Mutating a nanobody against a HigA family antidote protein

The starting design was a nanobody modelled against an addiction module antidote protein of the HigA family, from Enterobacterales. All binding effects below, like the structures, came from computer prediction and were never measured.

Target: MRTKKAEPSTVGEILNEEFLKPMNMSLCKLAELTGMSYSRIRKIIIHNDPISIKEALLLAEVFHTDPDFWINLQNVHHYWHQKCN

Starting design: QVQLQESGGGLVQAGGSLRLSCAASGRTFSINNMGWFRQAPGKEREFVAAIFRKTGLTYDADSVKGRFAISRDNAKNTVYLQMNSLKPEDTAVYYCAAQTRPSGRFGPEEFDYWGQGTQVTVSS

This is the structural model for those sequences.
Amino acid sequence: MRTKKAEPSTVGEILNEEFLKPMNMSLCKLAELTGMSYSRIRKIIIHNDPISIKEALLLAEVFHTDPDFWINLQNVHHYWHQKCN
Amino acid sequence: QVQLQESGGGLVQAGGSLRLSCAASGRTFSINNMGWFRQAPGKEREFVAAIFRKTGLTYDADSVKGRFAISRDNAKNTVYLQMNSLKPEDTAVYYCAAQTRPSGRFGPEEFDYWGQGTQVTVSS
């Protein structure tokens, strides 16, 4: 059996599990704070749609992360899929 | 309030390995993001690695990427730092830290609780 880690978490998974749920923040509130549409936020969380650099910076501002936190998270997930093929 | 106690430090040859442990106790243990920092003499405390409480997502500083791995065992209330391919520049006091509110920043100011530190010395 491989000892390598399984597929890394997605942006949507981290956003929901490590930020929204612990903060008890609704998707509607996130939409209000970021200026993103509710529909777009659902696509990111539920469908793991890729985020843009602008969207990554909006999330970083709302959640007080480093500016590159969200885009790096996405890049790690993308890289994993390329290597594990 | 969380109390943190590091162990596992010591003297090791360059190229060697050590595993640090951080036992946590107190009122609210399992809800903390956890991290490791280090401080060499005359330098500022620097981020080494962090692990998120729910997903187990980890972040490593560039200086240790591929060599160090953070992990956690929630049943034992313990966080580990596996250090491989050690270099003399890894010599420092290593600190375990806990962050009680969500944050994606890993500066020392983002962590609420700190251990006393454990010395790691890497000889050439």

Numbering runs sequentially along each chain, and residues are the binder's unless labelled as the target's. In CDR2, K54 and T55 hydrogen-bonded to target E18, while F52, L57 and Y59 covered a hydrophobic patch formed by target I14, F19, F69 and L73. In CDR3, P102 rested on target F19 and M23, and R105 reached the target's H64 to D66 loop.

1. The first variant changed R to G at position 53, which grazed target E18 and P22, and T to A at 55, which hydrogen-bonded to target E18. The target was predicted to find it a looser partner. No reliable pose emerged, possibly because alanine lacks threonine's hydroxyl.

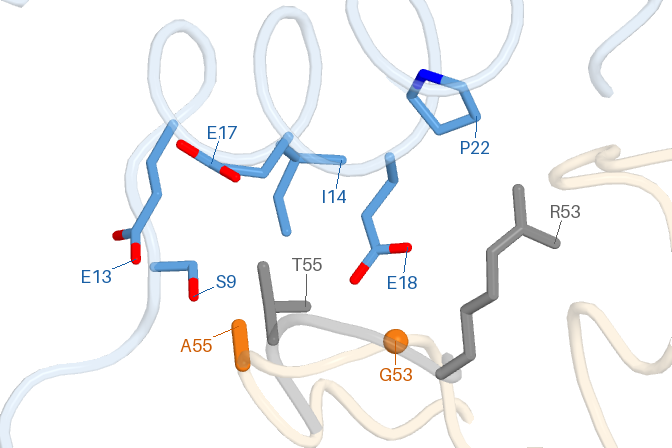
Mutations to G53 and A55, overlaid on the earlier pose near target E17 and E18, with old side chains gray, new ones orange and target residues blue. The close-ups each come from a single predicted structure, whose polar contacts are dashed; the text counts only contacts that most of the models share.

2. Next came R to Y at position 53, at the interface's edge, and L to F at 57, which lay against target I14 and L73. The modelled grip was about as tight as the starting design's, which was retained. F57 added target S9 to leucine's contacts and Y53 stayed peripheral, so the rings apparently offered little.

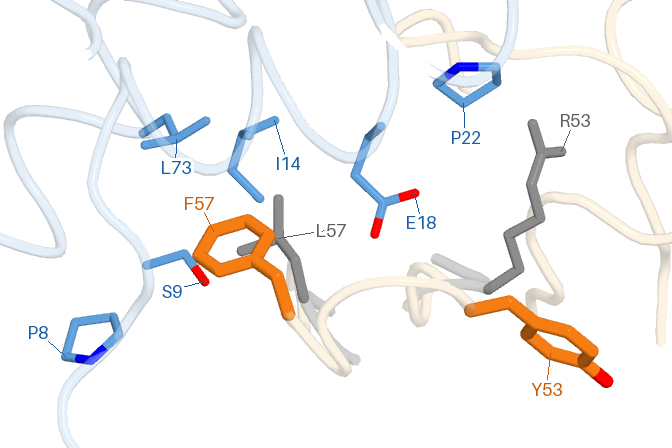
Mutations to Y53 and F57, with target S9, I14, E18 and L73.

3. L to A at position 57, which touched target I14 and L73, came with Q to L at 99, which had no steady contact. The computed outcome was positive for binding, making this the best design so far. A57 kept only target I14, but N32, K54 and Y59 gained hydrogen bonds to target E18, E17 and N72, respectively. Either mutation may have let the loops settle differently.

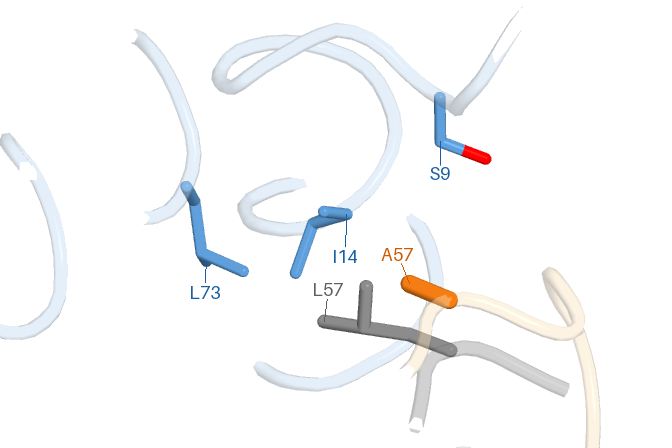
L to A at 57, beside target S9, I14 and L73.

4. K to I at position 54 and T to A at 55 replaced residues hydrogen-bonded to target E18, with K54 also salt-bridged to target E17. The pair was predicted to reduce affinity sharply. No dependable pose remained, suggesting that these glutamates favor polar partners.

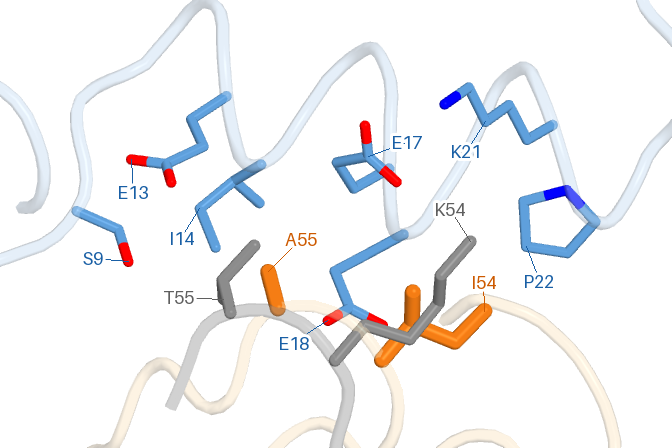
Mutations to I54 and A55, near target E17 and E18.

5. R to W at position 53, which skimmed target E18, accompanied E to D at 109, which had no steady contact. The target was expected to find this an essentially unchanged partner, and it was not kept. K54 lost its hydrogen bond to target E17's backbone, but both new residues stayed peripheral, probably explaining the tolerance.

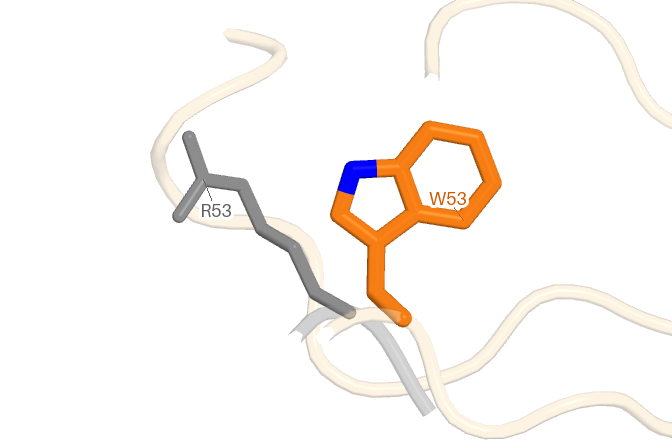
R to W at 53, with no target residue close enough to draw.

6. A to S at position 57, which touched target I14, joined G to E at 104, which shared a backbone hydrogen bond with target D66. The modelled grip was far looser than that of the best design so far. There was no trustworthy pose; glutamate may have crowded the target loop or repelled its aspartate.

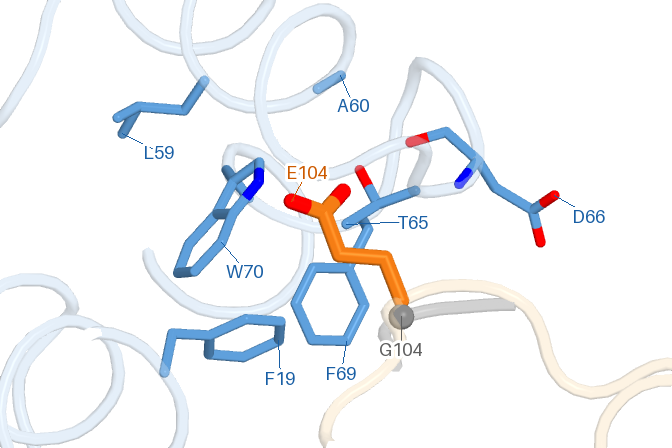
G to E at 104, overlaid on the earlier pose near target T65, D66 and F69.

7. T to G at position 55 and G to Y at 104 altered hydrogen-bond partners of target E18 and D66, respectively. The computed outcome was strongly negative for binding. No convincing pose formed, perhaps because anchors in both loops were disturbed together.

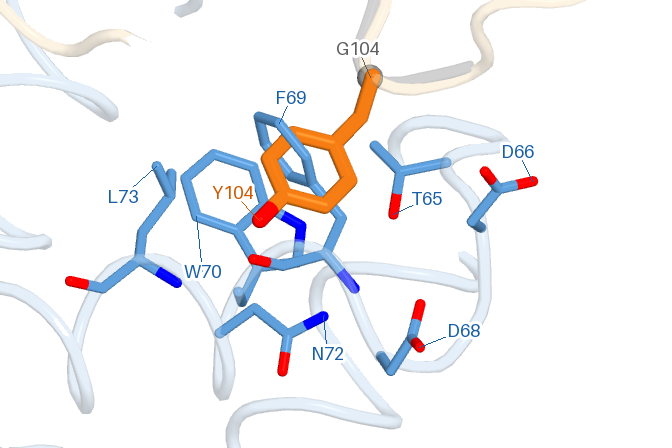
G to Y at 104, overlaid on the earlier pose near target D66 and F69.

8. G to Y at position 56, which brushed target E18, came with R to W at 105, which lay along target H64 to D66. These mutations were predicted to reduce affinity. W105 touched target T65 and D66 but lost the hydrogen bond to target H64's backbone, and N32 and K54 also lost hydrogen bonds. A rigid ring may substitute poorly for arginine's flexible reach.

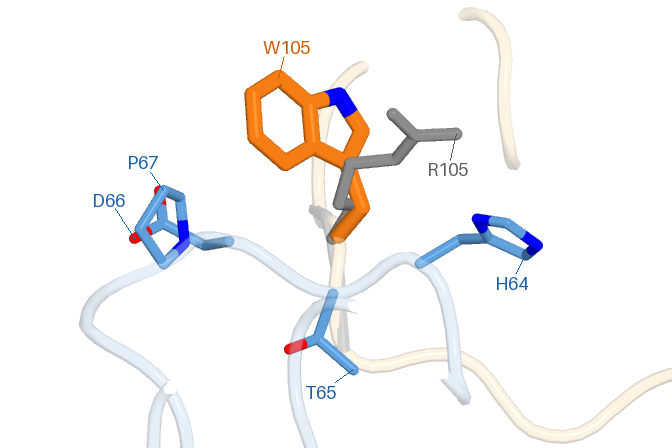
R to W at 105, beside target H64, T65 and D66.

9. K to Y at position 54, which held target E17 and E18, was paired with G to N at 104, the backbone partner of target D66. The target was predicted to find this a looser partner. The binder adopted a different pose, with Y54 against target F19, T65 and F69 and N104 bonded to target S9. These contacts apparently did not replace the original anchors.

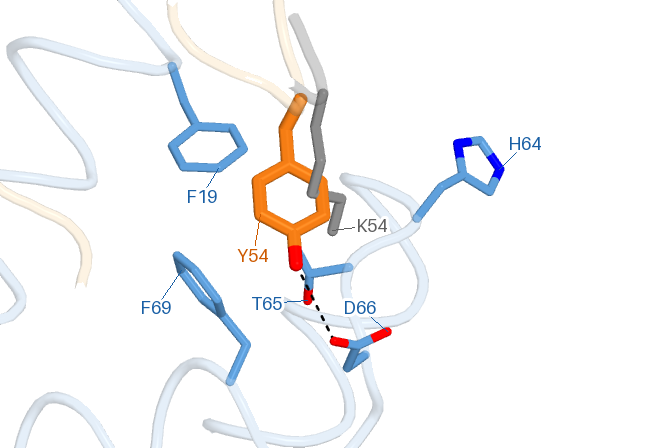
K to Y at 54 near target F19, D66 and F69, with the old binder overlaid on the new pose.

10. A to V at position 57, against target I14, accompanied S to Y at 103, which grazed target F19. The modelled binder gripped far more loosely. Without a reliable pose, contacts could not explain this, though leucine had fitted at 57, making tyrosine the likelier cause.

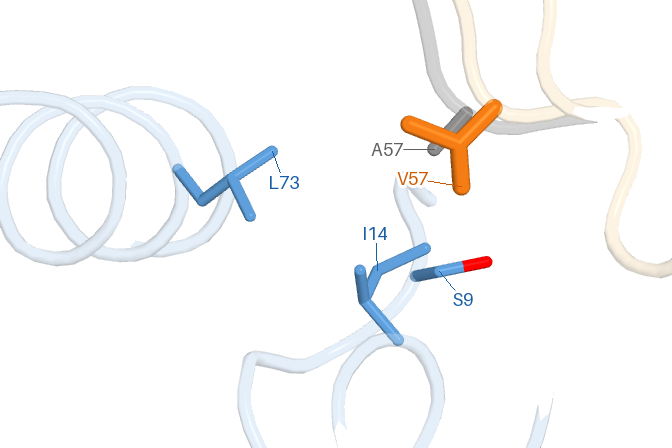
A to V at 57, near target S9, I14 and L73.

11. N to I at position 33, a CDR1 residue without steady contact, joined A to L at 57, which touched target I14. The computed outcome was flat for binding, and neither mutation was kept. L57 regained target L73 while N32 and K54 lost hydrogen bonds to target E18, plausibly an even trade.

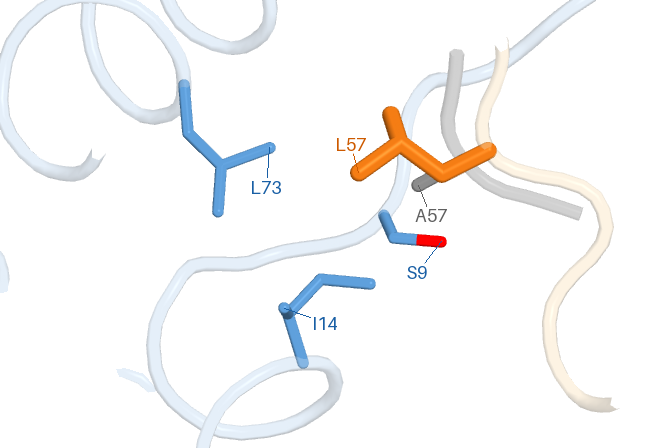
A to L at 57, near target S9, I14 and L73.

12. N to I at position 33, off the interface, was now combined with R to G at 53, which barely reached target E18. The pair was predicted to enhance affinity greatly, giving a new best design so far. Neither residue gained contacts, and although Y59 picked up target L73, other contacts were lost. The contacts did not explain the gain; altered loop shape is one possibility.

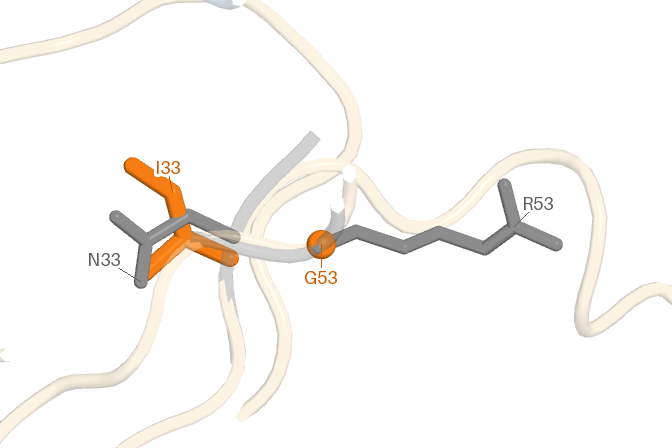
Mutations to I33 and G53, with no target residue close enough to draw.

13. S to M at position 103, which skimmed target F19, came with R to N at 105, which rested on target H64 and T65. The target was expected to find this a much looser partner. M103 added nothing and N105 touched only target T65, so asparagine was probably too short to span the loop.

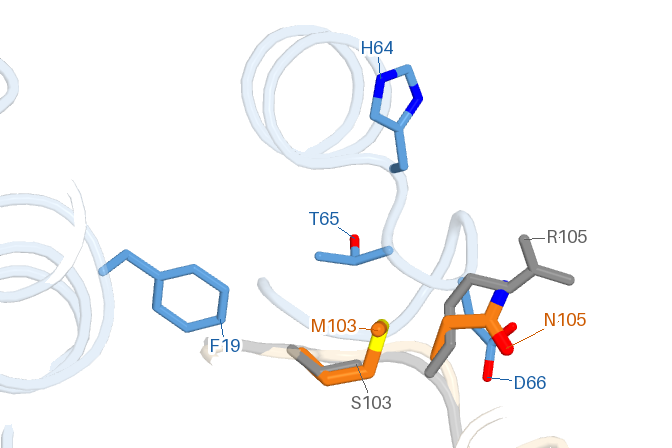
Mutations to M103 and N105, with target F19, H64 and T65.

14. P to D at position 102, which nestled against target F19, P22 and M23, accompanied S to N at 103, which grazed target F19. The modelled grip was far looser. No dependable pose emerged, plausibly because burying a charge against hydrophobic residues is costly.

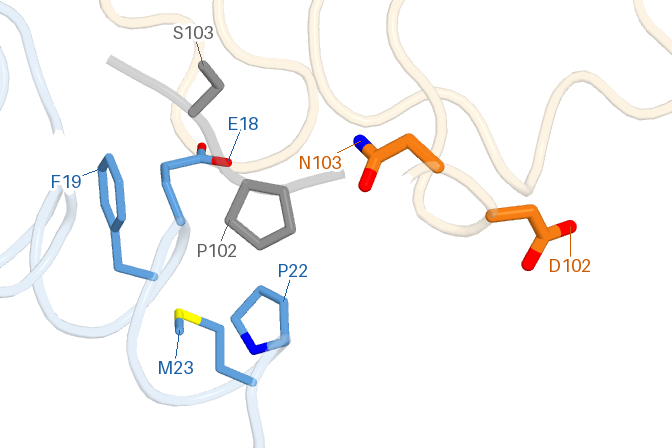
Mutations to D102 and N103, overlaid on the earlier pose near target F19, P22 and M23.

15. G to P at position 53, which brushed target E18, joined A to G at 57, which touched target I14. The computed outcome was positive for binding, and this became the best design so far. Both new residues made little contact, but F52 and T55 gained target I14, and T55 also reached target E13. Together the mutations may have seated CDR2 closer to that helix.

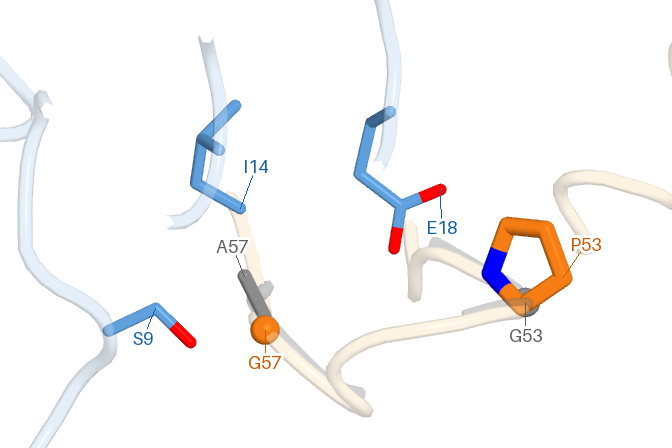
Mutations to P53 and G57, with target S9, I14 and E18.

16. Y to F at position 59 and G to S at 104 changed residues hydrogen-bonded to target N72 and D66, respectively. They were predicted to reduce affinity sharply. No trustworthy pose remained; the missing tyrosine hydroxyl, the loss of glycine's backbone freedom, or both could be responsible.

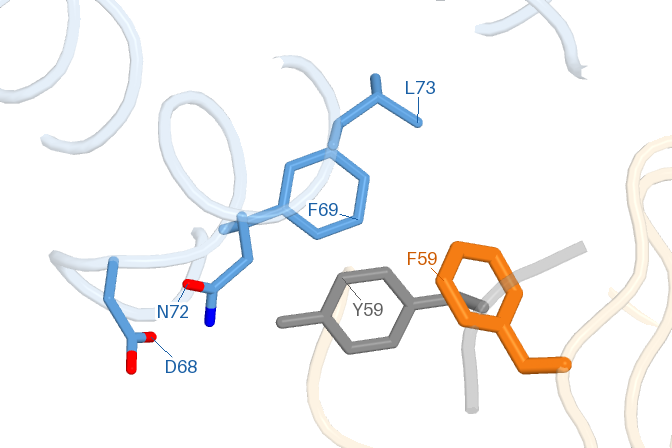
Y to F at 59, beside target F69, N72 and L73.

17. G to F at position 57, which skimmed target S9 and I14, came with P to I at 102, against target F19, P22 and M23. The target was predicted to find this a much looser partner. I102 kept proline's contacts and F57 reached target I14 and L73, but the pose shifted and F52, T55 and Y59 lost packing. Added bulk may have displaced CDR2.

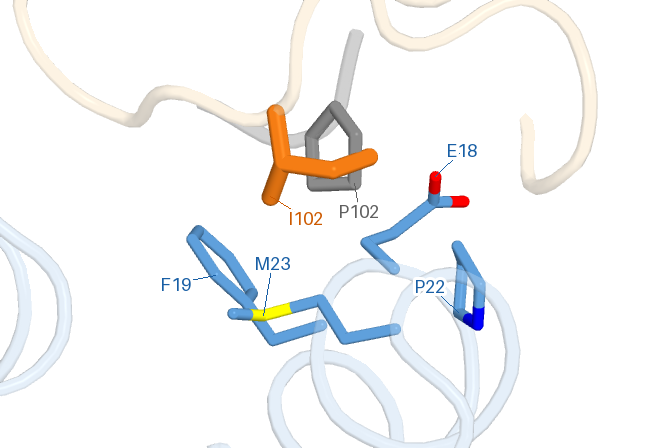
P to I at 102, beside target F19, P22 and M23.

18. F to Y at position 52, which touched target I14, E18 and F69, accompanied R to Q at 105, which spanned target H64 to D66. The modelled binder gripped far more loosely. Y52 lost target I14, K54 lost target E18, and Q105 lost target D66 despite still bonding to target H64. A hydroxyl in a hydrophobic patch or the missing positive charge could account for it.

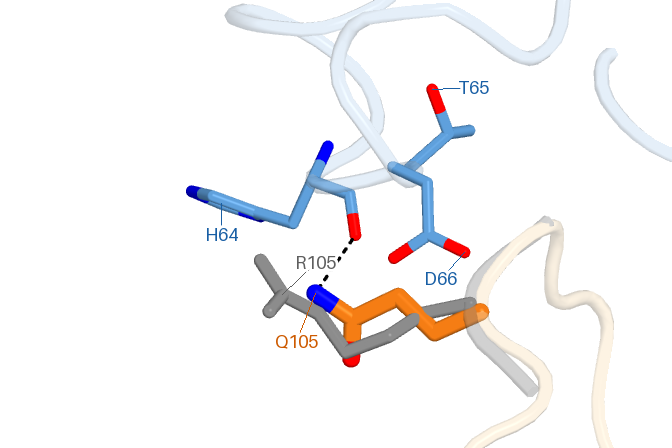
R to Q at 105, beside target H64, T65 and D66.

19. S to W at position 103, which grazed target F19, joined F to R at 106, which rested on target F69. The computed outcome was strongly negative for binding. R106 salt-bridged target D66 and D68 and W103 reached target F69, while P102 lost target P22. The new charge pairs apparently could not make up for the disturbed packing.

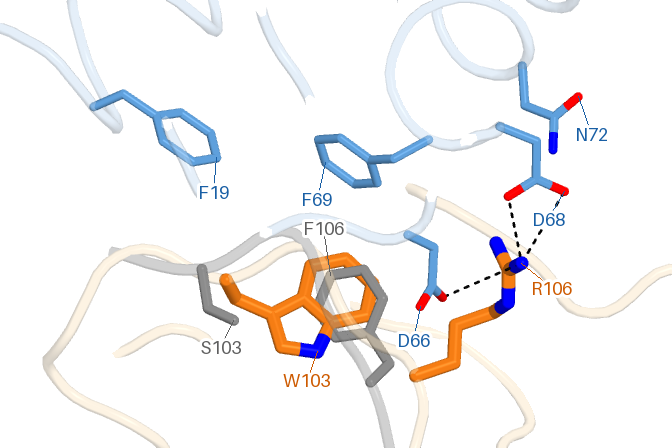
Mutations to W103 and R106, with target F19, D66, D68 and F69.

The overall best was variant 15, predicted to bind far better than the start, with a confidently modelled interface. It carried N to I at position 33, R to P at 53, L to G at 57 and Q to L at 99.

Final design: QVQLQESGGGLVQAGGSLRLSCAASGRTFSINIMGWFRQAPGKEREFVAAIFPKTGGTYDADSVKGRFAISRDNAKNTVYLQMNSLKPEDTAVYYCAALTRPSGRFGPEEFDYWGQGTQVTVSS

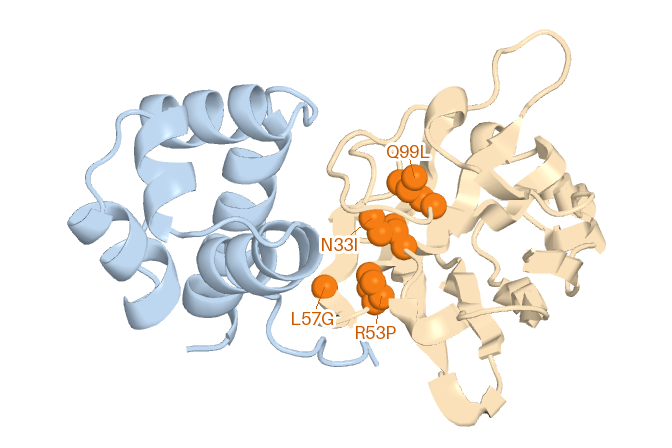
The final complex, with the target pale blue, the binder pale orange and side chains that differ from the start as orange spheres.

The predictions favored keeping the main contacts and adjusting residues around them. In CDR2, that meant polar K54 and T55 against target E17 and E18, aromatic F52 on target I14 and F69, and Y59 packing on target F69 and L73 while hydrogen-bonding to target N72. In CDR3, it meant compact, nonpolar P102 on target F19, P22 and M23, glycine at 104 against target D66's backbone, long, positive R105 along that loop, and aromatic F106 on target F69. Small residues suited 53 and 57, although larger ones were sometimes tolerated. Because mutations came in pairs, these individual preferences remain inferences. The predictions disfavored variants that stripped the hydroxyl from 55 or 59, enlarged 103, gave 104 a side chain, or replaced F52, K54, P102, R105 or F106.